Client: What is the target, and where does the binder sit?

Consultant: It is an acyl-CoA thioesterase from Alphaproteobacteria. The site is a stretch of beta sheet and its neighboring loops.

Client: Here is the target: MPRPTPMSRCDFTVHRRLQTRWSDNDAYGHMNNTVHYQLFDTVINHWLMEQGLLDFRQGEIVGLVVETGCSYFAELAFPQEIIAGIAVEKIGKSSVTYRIALFGQGETAAAQGRFTHVYVDRVSRRPVSFPQNWRDALLELQL

And the starting 67-residue minibinder: GNYKIVYVFVYKNGKWILVYDKDNDDEPRVFNIDDVDVLIIILKDMGIIKDDDKYKVSDDGELVILR

Predicted complex (target, then binder):
Amino acid sequence: MPRPTPMSRCDFTVHRRLQTRWSDNDAYGHMNNTVHYQLFDTVINHWLMEQGLLDFRQGEIVGLVVETGCSYFAELAFPQEIIAGIAVEKIGKSSVTYRIALFGQGETAAAQGRFTHVYVDRVSRRPVSFPQNWRDALLELQL
Amino acid sequence: GNYKIVYVFVYKNGKWILVYDKDNDDEPRVFNIDDVDVLIIILKDMGIIKDDDKYKVSDDGELVILR
């Protein structure tokens, strides 16, 4: 059974600086794992907003987080600078699987996540196909 | 037929949990989908199951995928 290996900074073409906070640390002085998930979610949604692909006012199609996973390779902690890399692993008809890596001081990921979003009709909750502009933007991130 | 079980999902607390994978003994994966019909569509779209896989859904919240 293969274990994931940490991705490198150069595996990603898009990077974002993330701030850490005092409260991110647990009692042992290391980032709580729930914080990692919050950072992954923030990076994905912020990128979508920057592309004009996430419009909370529209509401006709809803993105659901249907499956997630995270691998931890090294500790992160306040006040370290965190750099996030974002990429797309797989694009389906109505689903996208993101890869997000969190980098501290090293060249390889301290943590990396897999997040699968599915886009559904708000009312019926059934999957809908991506519009072309969504697909075009996601393809630019594809690994 | 000669179908073999490739996946088993169990329904719990509004979610489906992958608890058996024939080719992997990884930790369980949680799918935040309530409706099993929607789950099947999504699993096909993600490429986890094939379009021609067979499946059974039990009254006690078990989804078995056969290949």

Consultant: Every structure and binding effect I describe comes from computation, not measurement. Each mutant is built on and compared with the best design so far, the reference.

Client: Take F31L, I33A and D45N. Binder F31 and I33 rest on target E67 and V66, while D45 hydrogen-bonds to target K93, S94 and S95.

Consultant: Predicted affinity is far lower, with no reliable pose. Neutral asparagine may suit that turn's backbone less well than aspartate.

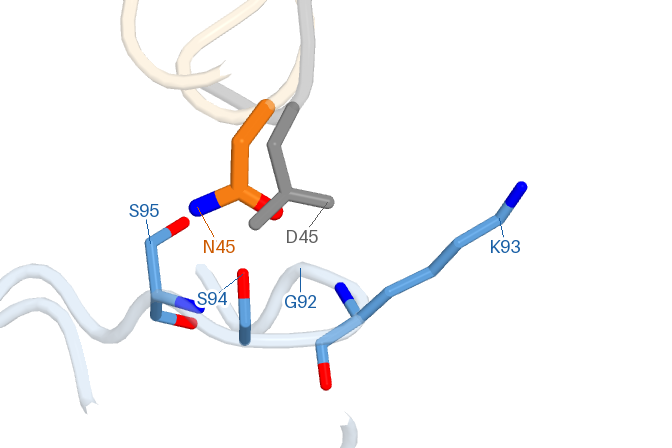
D45N laid onto the earlier pose near target K93 to S95, with the old side chain gray, the new orange and the target blue. Dashes in these pictures mark polar contacts in a single prediction; a bond that most other predictions lack is treated as absent in the text.

Client: What about D26T, V30T and N32H? D26 and V30 only graze the target; N32 pairs backbones with target V66.

Consultant: Computed binding goes up sharply, making this the reference. The pose shifts: T30 pairs backbones with target T68, H32 adds a hydrogen bond to that residue, and T26 meets target P2. Binder D25 and E27 gain salt bridges to target R114 and R99. Longer strand pairing and complementary charges probably both help.

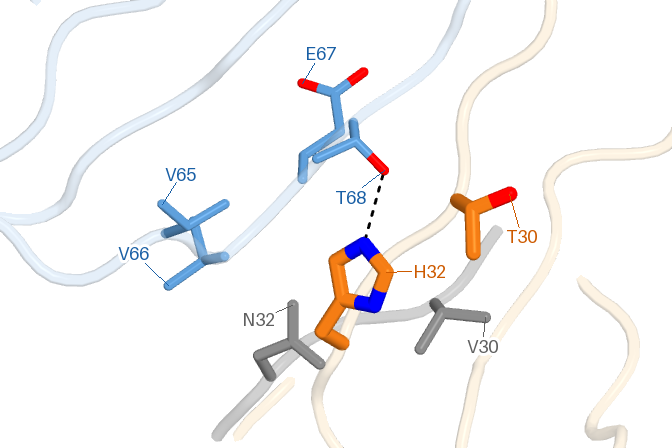
N32H and V30T beside target V66, E67 and T68.

Client: And R29K, F31H and I33V? R29 salt-bridges target E67, F31 leans on it, and I33 brushes target V66.

Consultant: This scores far below the reference and finds no dependable pose. Lysine may lack the reach and flat packing surface of arginine.

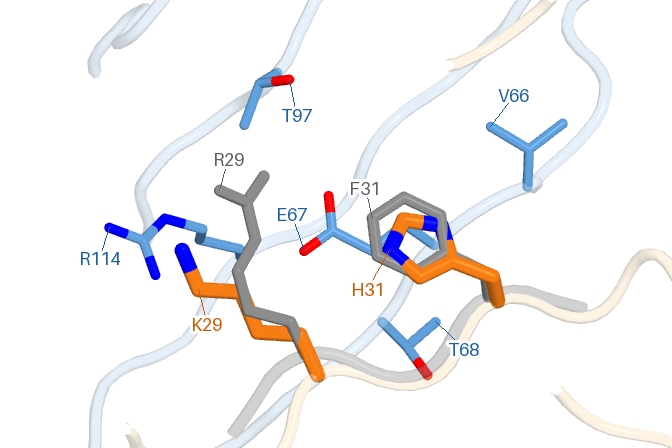
R29K and F31H on the earlier pose, near target E67 and R114.

Client: W16F, V19I and V38F change residues without steady target contacts. What happens?

Consultant: They are predicted to weaken binding greatly. F38 reaches target L64, but binder P28 leaves target C70 and D45 loses a hydrogen bond to target K93. Extra bulk may unseat the binder.

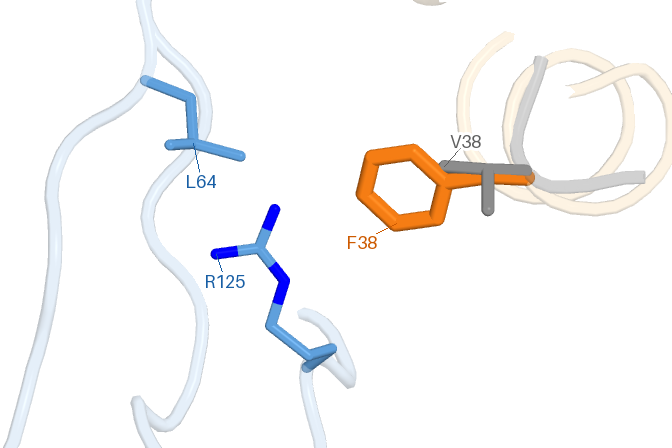
V38F near target L64 and R125, with the old binder laid onto the new pose.

Client: Suppose V38F comes with V8I and K12I, also away from the interface?

Consultant: Predicted affinity is lower. F38 again meets target L64, while binder D25, T26 and P28 lose contacts. Both mutants cast suspicion on F38, though neither isolates it.

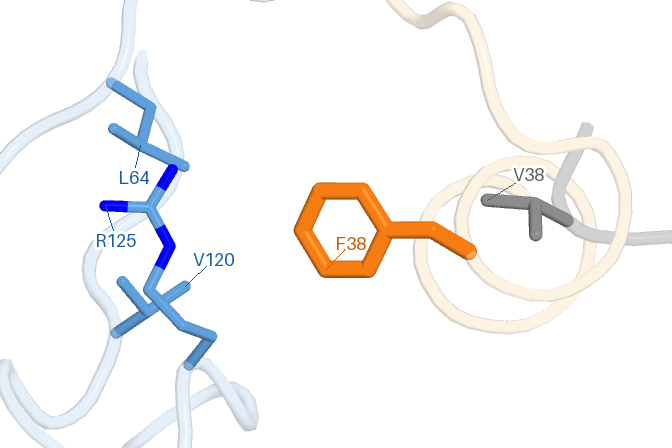
V38F beside target L64, V120 and R125.

Client: How about V10K, I41F and I48M? None of those positions steadily touches the target in the reference.

Consultant: This scores above the reference and replaces it. F41 lies against target P127, although H32 stops packing against target V66. Aromatic rings stack well on proline, a plausible reason, but the other substitutions could contribute.

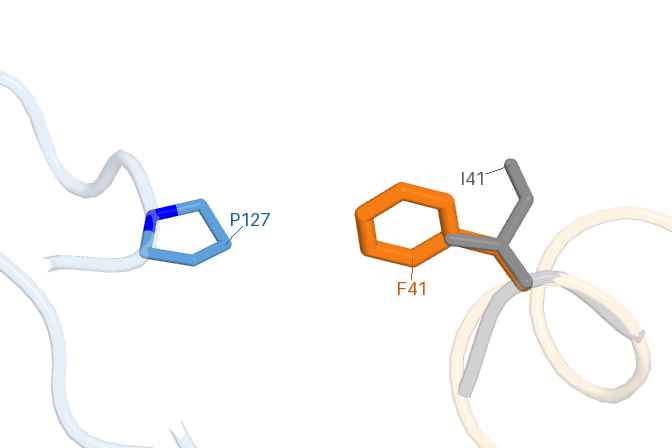
I41F beside target P127.

Client: Consider D25E, R29I and M46I. D25 and R29 form salt bridges to target R114 and E67; M46 rests on target T116.

Consultant: Computed binding goes down steeply, leaving no trustworthy pose. Isoleucine cannot replace the R29 salt bridge, which may be part of the cost.

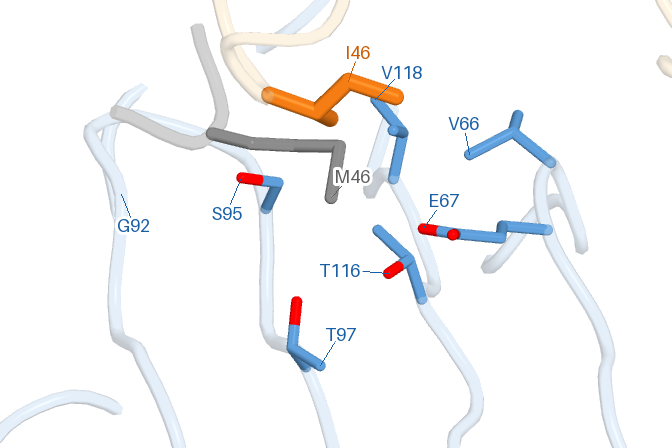
M46I near target T97, T116 and V118.

Client: What of P28F, R29W and T30N? The old residues contact target C70, E67 and T68, respectively.

Consultant: The set is computed to be highly unfavorable, and its placement is uncertain. Large rings might obstruct the strand pairing.

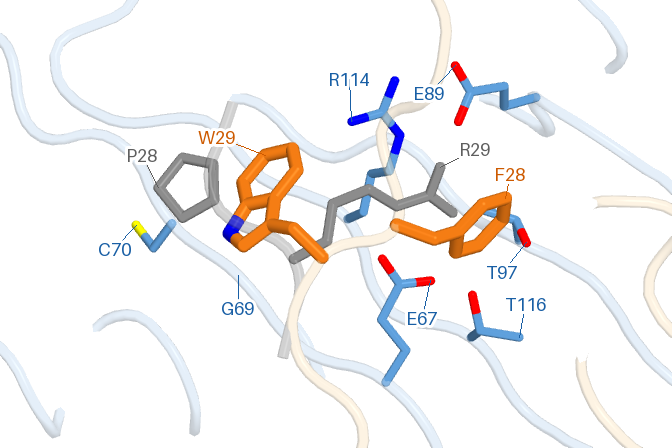
R29W and P28F on the earlier pose, near target E67, C70 and R114.

Client: And R29Y, I33Q and M46A? R29 engages target E67 and R114, I33 skims target V66, and M46 covers target T116.

Consultant: Predicted affinity is much lower, without a settled pose. Tyrosine removes a positive charge and alanine removes packing surface; either could matter.

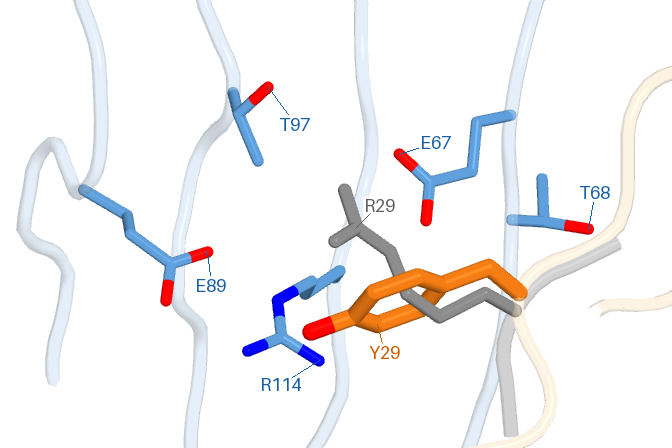
R29Y on the earlier pose, near target E67 and R114.

Client: Take E27F, I42V and D45A. E27 bonds to target R99 and Q112, I42 sits against target V66 and V118, and D45 holds the target's K93 to S95 turn.

Consultant: It scores far below the reference, with no clear binding arrangement. Removing carboxylates from both ends of the interface likely costs important anchors.

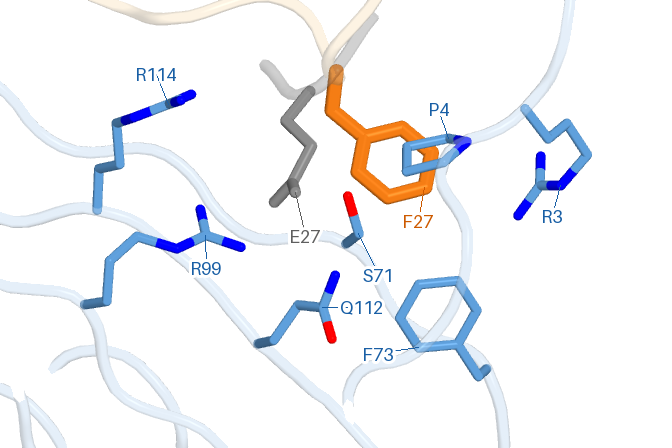
E27F on the earlier pose, near target P4, R99 and Q112.

Client: What about P28L, I42F and D45H? P28 touches target C70, while I42 and D45 hold those same valines and turn.

Consultant: These are predicted to weaken binding severely, and no convincing pose emerges. The rings may be too bulky where helix meets target.

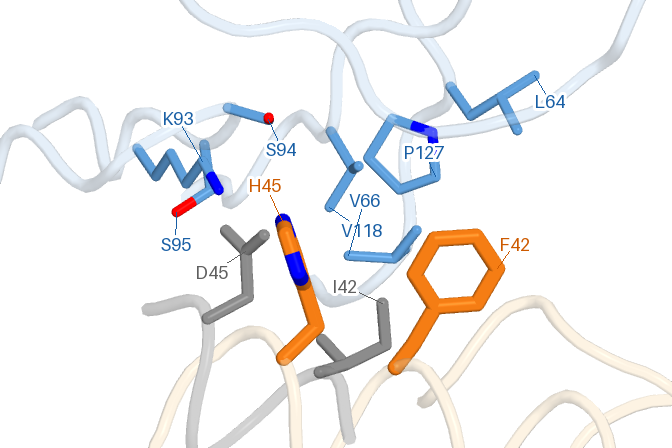
D45H and I42F near target V66, S94, S95 and V118.

Client: How do T26D, K44R and G47D fare? T26 hydrogen-bonds to the backbone of target P2, K44 has no steady partner, and G47 grazes target K90.

Consultant: Computed binding goes far down. D26 still touches target P2 but lacks the hydrogen bond, while D47 gains a salt bridge to target K90. The contacts hardly explain so large a drop.

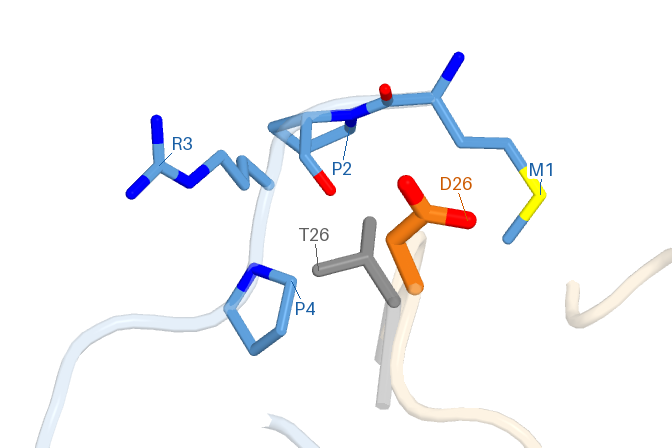
T26D beside target M1 to P4.

Client: And V19I, D25E and M46I? V19 lies outside the interface, D25 pairs with target R114, and M46 contacts target T116.

Consultant: The combination is computed to be very unfavorable. E25 keeps the salt bridge, but I46 only brushes the target and D45 loses hydrogen bonds to target K93 and S94. Branched isoleucine may seat the helix less well than flexible methionine.

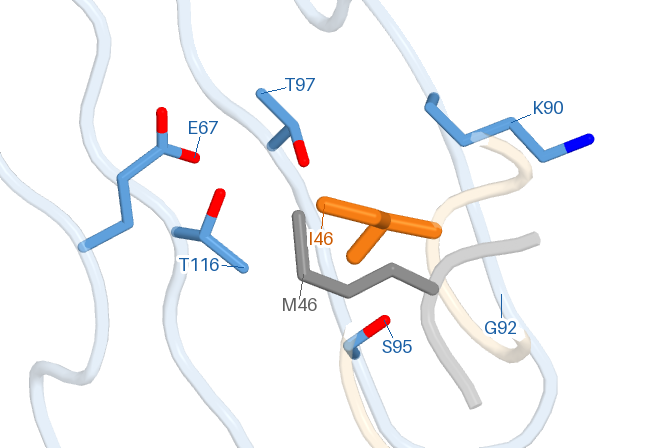
M46I near target S95, T97 and T116.

Client: Consider T26D, E27P and I42V. The old residues' target partners include P2, R99, and V66 with V118, respectively.

Consultant: Predicted affinity is far lower. D26 takes over target R114 from binder D25, P27 retains only target P4, and V42 only target V118. Swapping salt-bridge partners probably cannot repay those losses.

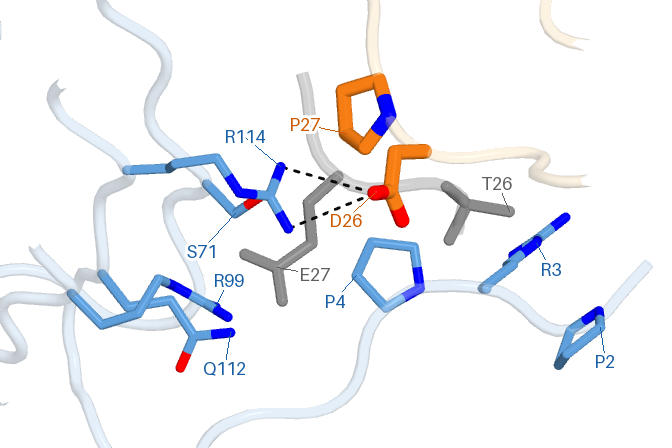
E27P and T26D near target P4, R99 and R114.

Client: What of P28A, T30R and F31L, where the reference touches target C70, T68 and E67?

Consultant: This scores far below the reference, its pose unresolved. T30 bonds through its backbone, but threonine's preference for strands may help hold that backbone in place.

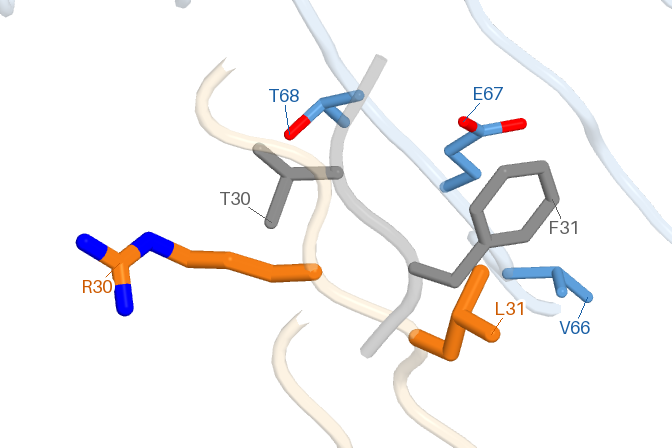
T30R and F31L beside target V66, E67 and T68.

Client: Take E27D, H32Y and M46K. E27 bonds to target R99 and Q112, H32 to target V66 and T68, and M46 lies on target T116.

Consultant: They are predicted to weaken binding greatly. Yet D27 salt-bridges target R99 and R114, Y32 keeps the hydrogen bonds, and K46 salt-bridges target E67. Binder R29 loses packing and D45 loses hydrogen bonds, so the new charge pairs may come at the expense of existing anchors.

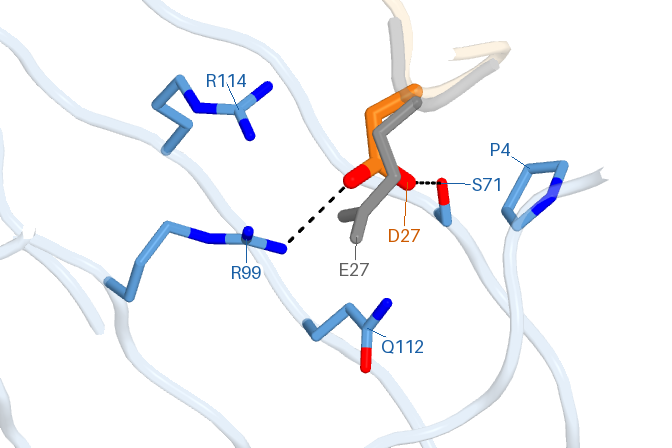
E27D among target S71, R99 and R114.

Client: How about T30S, D45A and D51A? T30 pairs with target T68, D45 grips the target's turn, and D51 skims target K93.

Consultant: Computed binding goes down heavily, with no reliable placement. Alanine cannot supply aspartate's side-chain hydrogen bonds, a likely cause given the other D45 mutants.

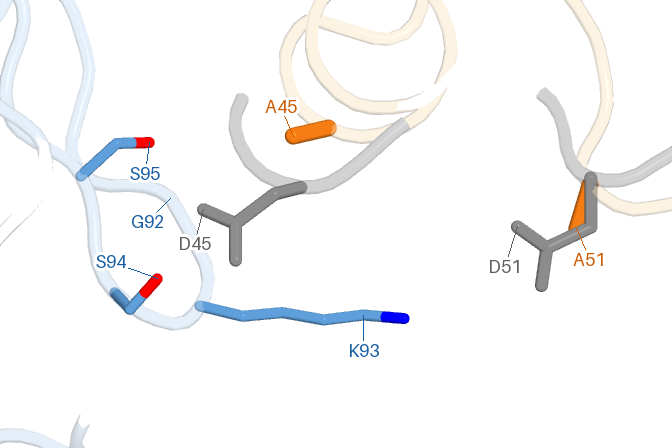
D45A and D51A on the earlier pose, near target K93 to S95.

Client: And W16F, T26D and I42V? W16 has no steady target contact, T26 bonds to target P2, and I42 meets target V66 and V118.

Consultant: Predicted affinity is much lower. V42 keeps both partners, but D26 merely grazes target M1, and P28 leaves target C70. Every T26D mutant loses the hydrogen bond to target P2, suggesting that threonine's hydroxyl helps position this loop.

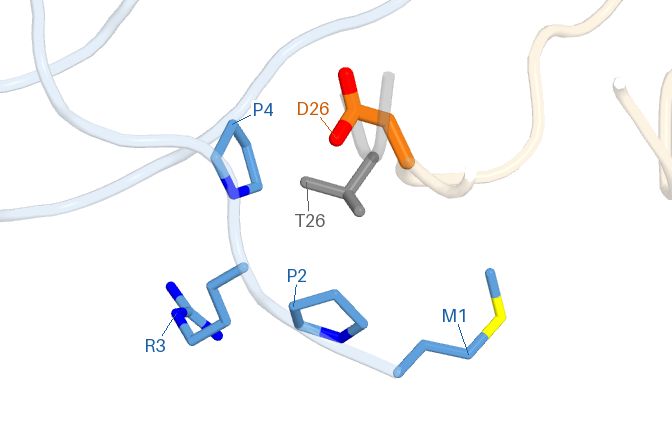
T26D near target M1 and P2.

Client: What about D25E, E27Y and P28E? The old residues engage target R114, R99 and C70.

Consultant: They are computed to be strongly unfavorable. The pose shifts, E25 and E28 lack steady partners, and Y27 rests on target M1. Losing the loop's salt bridges probably releases it from the sheet.

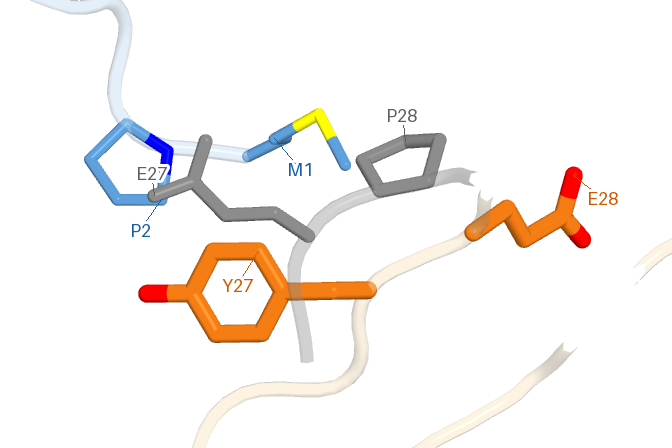
E27Y and P28E near target M1 and P2, with the old binder laid onto the new pose.

Client: Which design is best overall?

Consultant: The one carrying V10K, D26T, V30T, N32H, I41F and I48M. It scores far above the start, with a confidently predicted interface: GNYKIVYVFKYKNGKWILVYDKDNDTEPRTFHIDDVDVLIFILKDMGMIKDDDKYKVSDDGELVILR

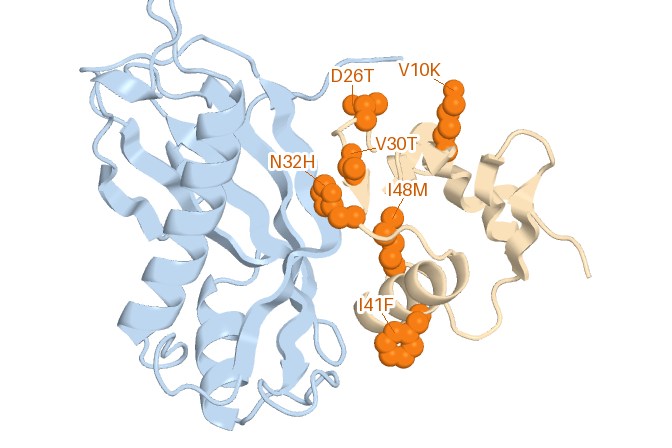
The final complex, with the target pale blue, the binder pale orange and substituted side chains as orange spheres.

Client: So what does this target want from a binder?

Consultant: Since the substitutions come in groups, individual preferences are inferences. The predictions favor an acidic loop, with D25 and E27 facing target R114 and R99, T26 bonding to target P2, and compact P28 against target C70. They favor backbone pairing from T30 and H32 to target T68 and V66, with positive R29 and aromatic F31 around target E67.

On the helix, they favor aromatic F41 on target P127, aliphatic I42 on target V66 and V118, flexible M46 on target T116, and the short carboxylate of D45 in the target's K93 to S95 turn. They argue against replacing binder R29, E27, D45 or M46, against aspartate at 26 or phenylalanine at 38, and against adding contacts that displace established ones.